# Shaping a minibinder against a phage tail protein

The starting design is a 78-residue helical minibinder that sits against a helix and the adjoining loop of its target, a tail protein from unclassified Caudoviricetes.

Target sequence, possibly a single domain of the protein: MKLSDIQPESDLKQLLLSGGITEQIYARGERPSSSLPKEFIDIALNGSINRQTTDRGIYRCIVSLTINVALKANDSINTTRESILFKKVEDIIEGSGRFFTTPNNTVFYGKSITAGYSSTVINIGYNIY

Starting design: SLNAQFAGPVKLDAESSAEDRAELREQLPNYSLRQQMEILRFIDEQADAQRGRMSEKLYRDLKRVVRDQKREVERAMQ

Predicted complex (target, then binder):
């Protein structure tokens, strides 16, 4: 596999879709400029794609995944809905054999990222063969 | 359903608990009982981690919703 064939954001998006995620998933540049759905996922490459061995085509990178869930009617965080979506995502990733999560790679941002939403960021490792 | 903003703060809190129960009833049947238990344990942990970001009433109500659902799942597993 050549570096130019590596599309980490698209690969993660396709994994989640094939795993049964029905919520909207936005890779870089895909977010609509207007209304956002009640629940959605952003995906972005975090940093560079690093060679793991010499020229054998094994690479590794980190992909940031953000879970966004609209606030409840009283403007409070919807912990139940965030948690269900988080668990769905985590199970799909850990079942993939090539994407993986690590302890303490999850950051809860609450309301500080997207107005009207509560957000959690998960940093996901990707081994690329 | 849309709740009018003319309802007092007590009604808004009640709707939040109803939203949590409705979410669980809608989503949990998509999972095996073991997976439902894992989800509920995770929600319980997240409520504790996020406690400083919610009112005491919201925290207590969420914990009660989760506890009630855990008991239902445990009974079904027997």
């Amino acid at each position: 596999m050549k570096l130019s064939d590596i599309q980490p954001e698209s690969d993660l998006k396709q994994l989640l879709l094939s795993g049964g995620i029905t919520e909207q998933i936005y890779a870089r540049g895909e977010r609509p400029s207007s209304s956002l759905p009640k629940e959605f996922i952003d995906i972005a490459l975090n940093g560079s794609i690093n060679r793991q061995t010499t020229d054998r085509g094994i690479y590794r990178c980190i992909v940031s995944l953000t879970i966004n869930v609209a606030l409840k009617a009283n403007d409070s965080i919807n912990t139940t809905r965030e948690s269900i979506l988080f668990k769905k995502v985590e199970d799909i990733i850990e079942g993939s054999g090539r994407f993986f999560t690590t302890p303490n790679n999850t950051v809860f941002y609450g309301k500080s990222i997207t107005a009207g939403y509560s957000s959690t960021v998960i940093n996901i490792g990707y081994n690329i063969y | 359903s849309l709740n009018a903003q003319f309802a007092g703060p007590v009604k808004l809190d009640a709707e939040s608990s109803a939203e949590d129960r409705a979410e669980l009833r809608e989503q949990l049947p998509n999972y095996s009982l073991r997976q439902q238990m894992e989800i509920l344990r995770f929600i319980d942990e997240q409520a504790d981690a996020q406690r400083g970001r919610m009112s005491e009433k919201l925290y207590r109500d969420l914990k009660r919703v989760v506890r009630d659902q855990k008991r239902e799942v445990e009974r079904a597993m027997q």

Every judgment of binding here comes from a predicted interface, so structures and outcomes alike are computed, not measured.

On the binder's first helix, Asp20 and Glu23 form salt bridges with target Lys72 and Arg81, respectively. Its second helix lays Phe42 against target Ser83 and Phe86, and Gln50 against target Ile77. From the third helix, Leu62 touches target Thr79.

## Along the first and second helices

Q: What does A49R do on the binder's second helix?

A: This candidate scores above the starting design. Binder Ala49 has no lasting contact with the target, whereas arginine reaches target Tyr109. A long side chain able to lie against an aromatic ring may account for the gain. A49R is carried forward.

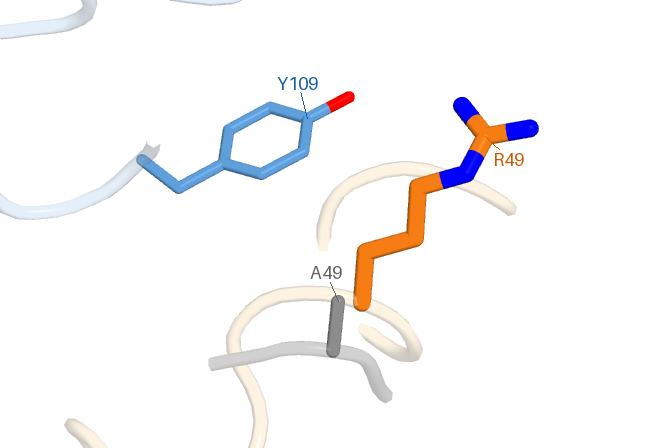
A49R beside target Tyr109, with the old side chain in gray, the new one in orange and the target in blue. Only one of the repeated predictions is pictured each time, with dashes for its possible hydrogen bonds; only those that persist from model to model count as bonds in the text.

Q: How does Q27P fare on the first helix?

A: It is predicted to impair binding severely. Binder Gln27 rests against target Ile84, and with proline the binder cannot be placed reliably. Proline lacks the backbone hydrogen that a helix uses for bonding, so it probably distorts the helix as well as removing the glutamine's contact.

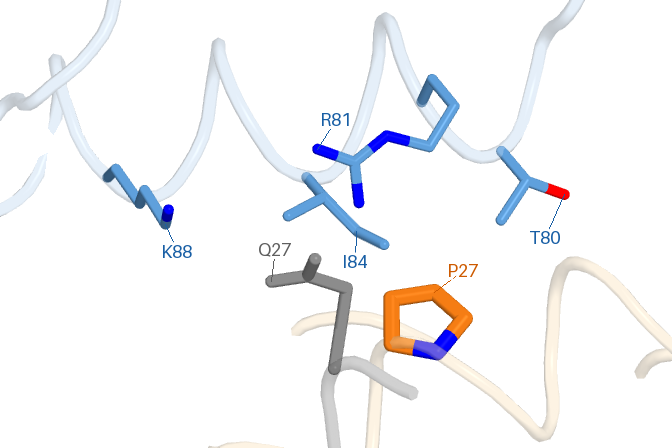
Q27P with target Thr80, Arg81, Ile84 and Lys88.

Q: What follows from Q50R on the second helix?

A: The mutation is expected to enhance affinity greatly. Binder Gln50 touches target Ile77 and Tyr109. Arginine lies against target Ile77, Thr79, Glu82 and Phe108, with a hydrogen bond to Thr79 and a salt bridge to Glu82. Its long stem and positive tip seem well matched to this partly nonpolar, partly acidic patch.

The neighbors adjust too: binder Arg53 now meets target Phe108 and hydrogen-bonds to its backbone, while binder Gln46 and Arg49 let go of target Tyr109. Q50R joins A49R in the best design so far.

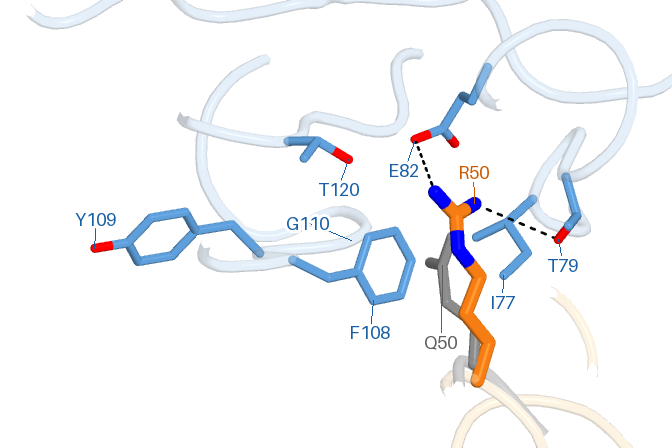
Q50R among target Ile77, Thr79, Glu82, Phe108 and Tyr109.

Q: What happens when F42Y adds a hydroxyl to a ring on the second helix?

A: The candidate scores far below the best design so far. Binder Phe42 sits against Ser83, Phe86 and Lys87 of the target helix, but the tyrosine version finds no dependable fit. The hydroxyl may lack room or a bonding partner there.

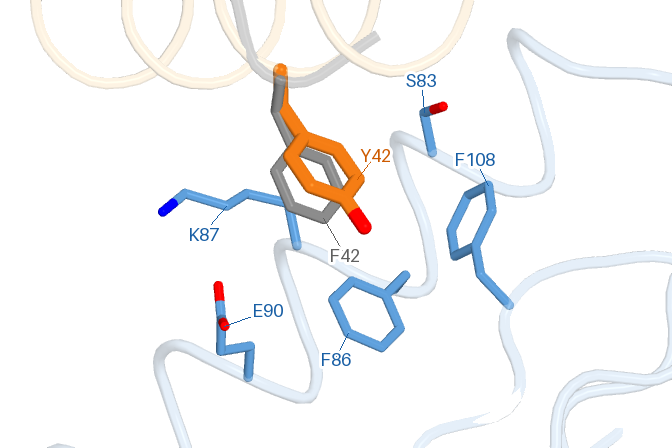
F42Y with target Ser83, Phe86 and Lys87.

Q: How does the first helix take D20S?

A: A large reduction in affinity is expected. Binder Asp20 makes a salt bridge with target Lys72 and a hydrogen bond with target Thr80. With serine, the binder's placement is uncertain, plausibly because a shorter, neutral side chain cannot tie the target's loop and helix to the binder in the same way.

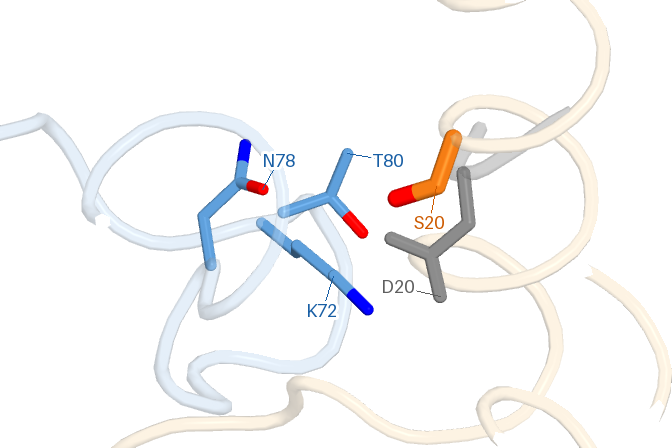
D20S overlaid on the earlier design's pose, near target Lys72, Asn78 and Thr80.

## The second helix at positions 46 and 50

Q: What is the effect of Q46V?

A: It is predicted to impair binding sharply. Binder Gln46 lies against target Ser83 and Phe86, while valine touches target Thr79 instead. Binder Arg50 also loses its close fit against target Thr79 and Glu82. The short, branched side chain appears both to fall short of the old site and to unsettle its neighbor.

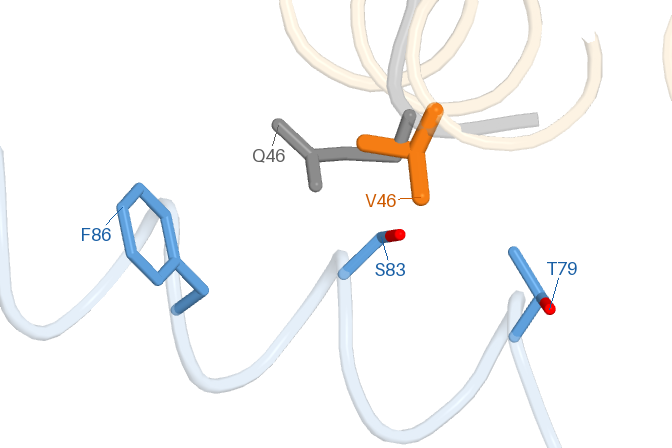
Q46V with target Thr79, Ser83 and Phe86.

Q: Where does R50N leave the design?

A: It scores far below the best design so far. Binder Arg50 spans target Ile77, Thr79, Glu82 and Phe108, and no trustworthy arrangement emerges with asparagine. The likely cause is the loss of both reach and the charge that pairs with target Glu82.

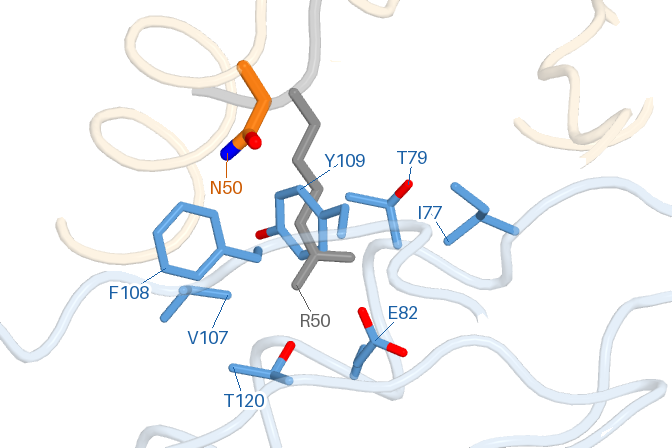
R50N among target Ile77, Thr79, Glu82 and Phe108.

Q: And what of Q46R?

A: This mutation is expected to reduce affinity greatly. Glutamine fits against target Ser83 and Phe86, whereas arginine leaves the complex poorly defined. Extra length, or another positive charge a turn away from binder Arg50, could be responsible, but there are no reliable contacts to show it. The binder keeps Gln46.

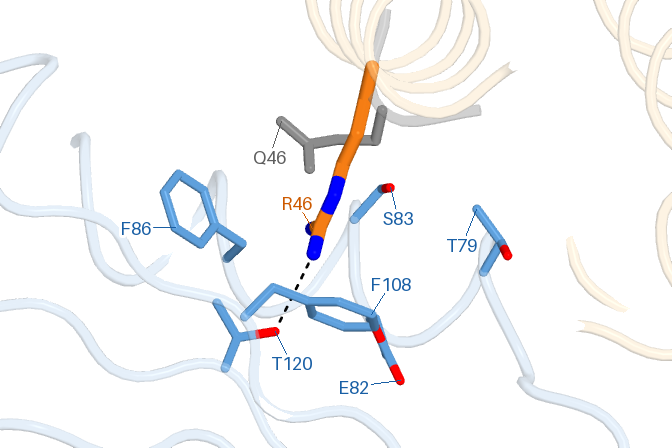
Q46R with target Glu82, Ser83, Phe86 and Phe108.

## The acidic face of the first helix

Q: What comes of E19W?

A: Binding is predicted to be badly impaired. Binder Glu19 lies alongside target Lys72, and the tryptophan candidate has no clear position on the target. A flexible acid probably suits the surroundings of that lysine better than a bulky ring does.

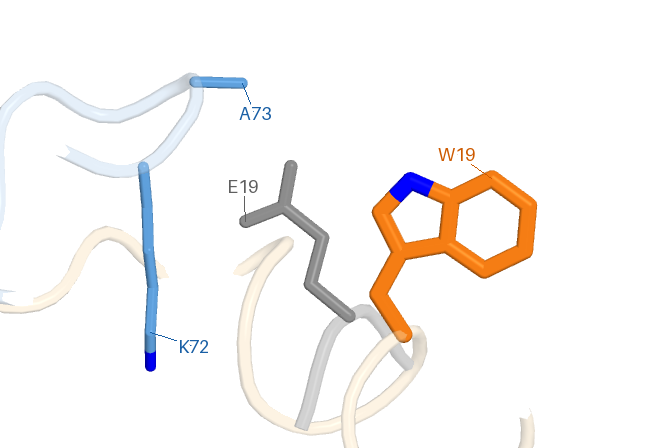
E19W overlaid on the earlier design's pose, beside target Lys72 and Ala73.

Q: How does E23G compare with the best design so far?

A: It scores far below it. Binder Glu23 touches target Thr80 and forms a salt bridge with target Arg81. Glycine has no side chain to do either and tends to loosen helices, which may explain why this candidate cannot be placed with confidence.

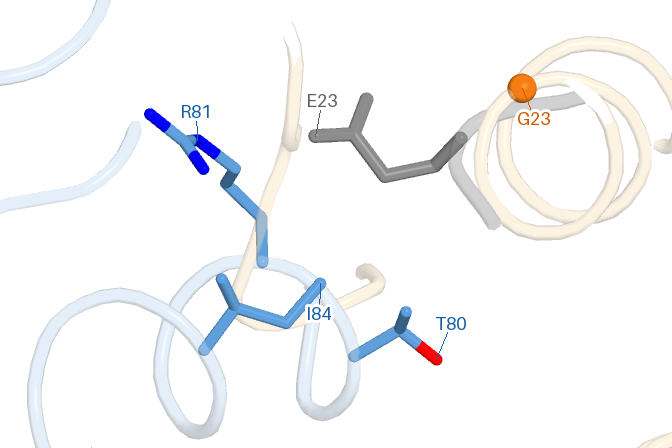
E23G overlaid on the earlier design's pose, with target Thr80, Arg81 and Ile84.

## Where the second helix meets the loop

Q: What does R53L bring?

A: It is predicted to improve binding. Binder Arg53 touches target Phe108 and hydrogen-bonds to its backbone. Leucine gives up that bond but nestles among target Ile77, Phe108 and Gly110, a nonpolar surface that probably favors a hydrocarbon side chain. Binder Arg49 also comes to rest on target Phe108, while binder Arg50 fits less closely against target Glu82 but keeps the salt bridge. R53L is carried forward with A49R+Q50R.

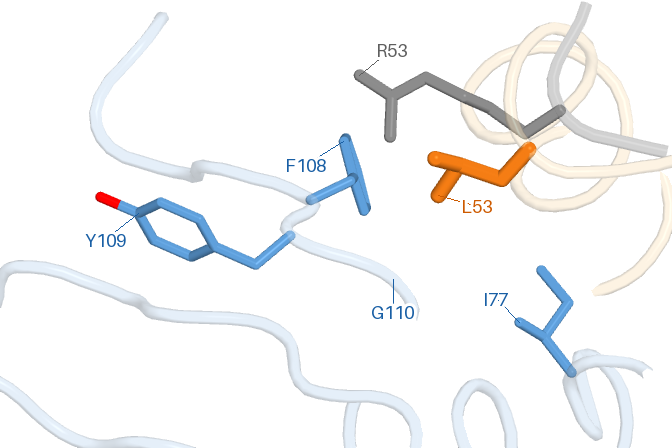
R53L with target Ile77, Phe108, Tyr109 and Gly110.

Q: What about M54I, next door in the binder's loop?

A: Affinity is expected to be much reduced. Binder Met54 leans on target Ile77, and the isoleucine version yields no reliable complex. Both residues are nonpolar, so shape may be the issue: methionine is slender and flexible, while isoleucine branches next to the backbone.

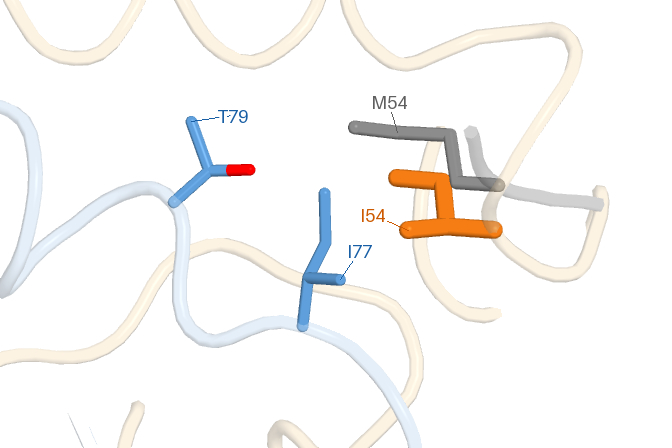
M54I overlaid on the earlier design's pose, near target Ile77 and Thr79.

## Position 42 and the target helix

Q: How does F42Q turn out?

A: The candidate scores far below the best design so far. Binder Phe42 covers target Ser83, Phe86 and Lys87, of which glutamine retains only Phe86. Binder Gln46 comes away from target Ser83 and Phe86, and binder Glu19 loses a hydrogen bond to the backbone of target Ala73. A closer fit of binder Arg50 against target Glu82 apparently cannot compensate.

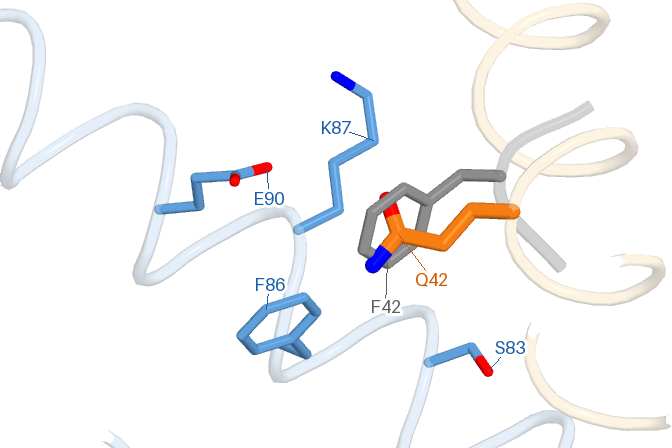
F42Q with target Ser83, Phe86, Lys87 and Glu90.

Q: What does the shorter amide of F42N do?

A: It is expected to reduce affinity. Asparagine hydrogen-bonds to the backbone of target Ser83 and still touches target Lys87, but misses target Phe86. Binder Leu53 also parts from target Phe108. The new polar bond seems a poor trade for the broad surface of the ring.

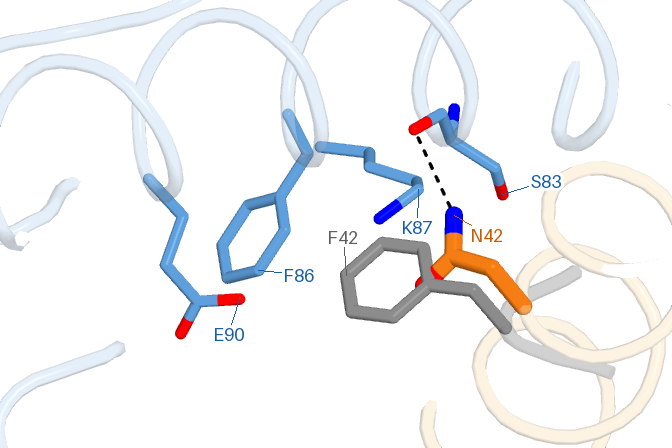
F42N beside target Ser83, Phe86 and Lys87.

Q: And the nonpolar substitution F42L?

A: Leucine is predicted to impair binding. Like phenylalanine, it reaches target Ser83, Phe86 and Lys87. Binder Glu38 gains a salt bridge with target Lys87, binder Arg50 gains a hydrogen bond with target Thr79, and binder Gln46 shifts from target Ser83 and Phe86 to Phe108. These contacts do not clearly explain the decline, though a flat ring may simply fit better. The binder keeps Phe42.

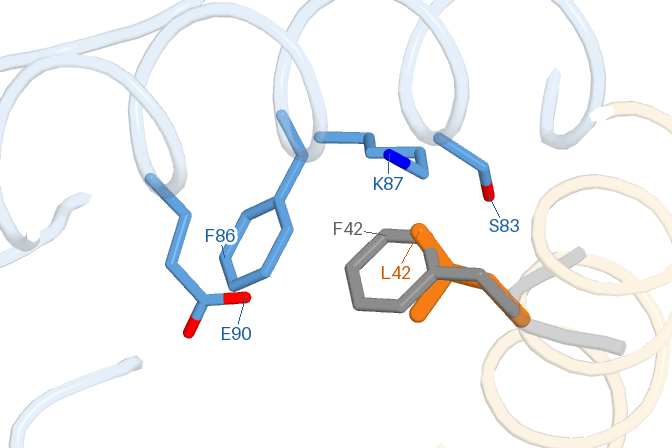
F42L against target Ser83, Phe86 and Lys87.

## Around the target loop

Q: What results from R50H on the second helix?

A: Affinity is expected to be greatly reduced. In the best design so far, binder Arg50 contacts target Ile77, Thr79 and Phe108, pairs with target Glu82 and hydrogen-bonds to target Thr120. Histidine keeps only the Ile77 contact. Binder Glu19 also loses target Lys72 and Ala73, and binder Gln46 loses target Phe86. Like asparagine, the mostly neutral histidine seems to lack the reach and charge for this site.

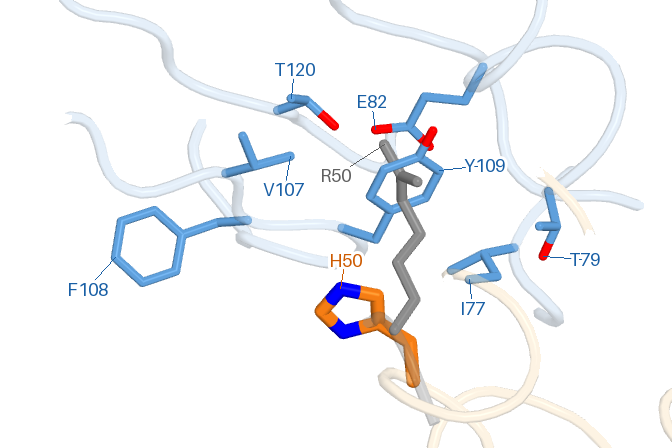
R50H among target Ile77, Thr79, Glu82, Phe108 and Thr120.

Q: How does L12I fare on the first helix?

A: It scores below the best design so far. Either side chain touches target Asn74, and binder Ile43 gains a contact with target Ile84, so the contacts leave this result unexplained. The binder keeps Leu12.

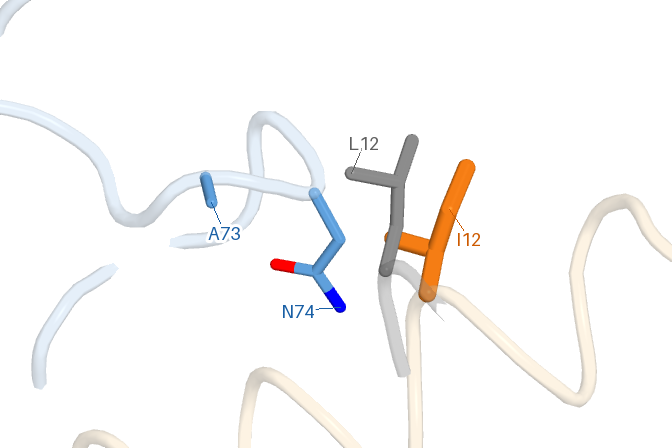
L12I beside target Ala73 and Asn74.

## The whole interface

The best design overall is A49R+Q50R+R53L, which scores far above the start and has a confidently predicted interface.

Final design: SLNAQFAGPVKLDAESSAEDRAELREQLPNYSLRQQMEILRFIDEQADRRRGLMSEKLYRDLKRVVRDQKREVERAMQ

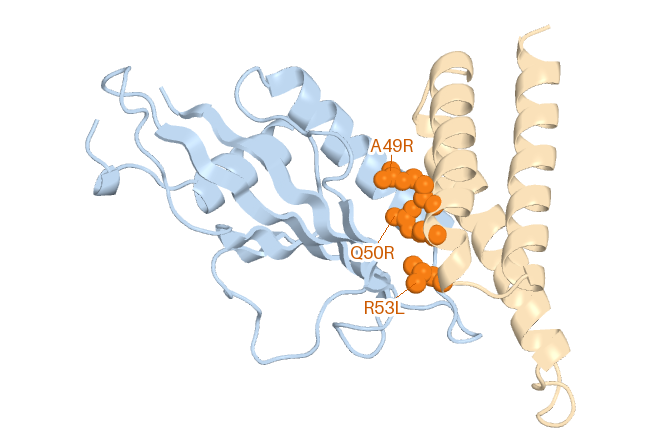
The final complex, with the target in pale blue, the binder in pale orange and the side chains changed by A49R+Q50R+R53L as orange spheres.

The predictions favor a second helix that covers the target patch around Ile77 and Phe108. That means arginine at binder position 50 to reach target Glu82, a nonpolar leucine at 53, and a long arginine at 49 to meet the nearby aromatic surface. Against the target helix, they favor phenylalanine at binder position 42 and glutamine at 46. On the first helix, they favor acids at 19, 20 and 23, facing target Lys72 and Arg81.

They weigh against proline at binder position 27, glycine at 23, shorter neutral residues at 20 or 50, a bulky ring at 19, and valine or arginine at 46. Even close substitutes, such as tyrosine or leucine at 42 and isoleucine at 12 or 54, are predicted to weaken binding, which suggests that this target responds to side-chain shape as well as chemical class.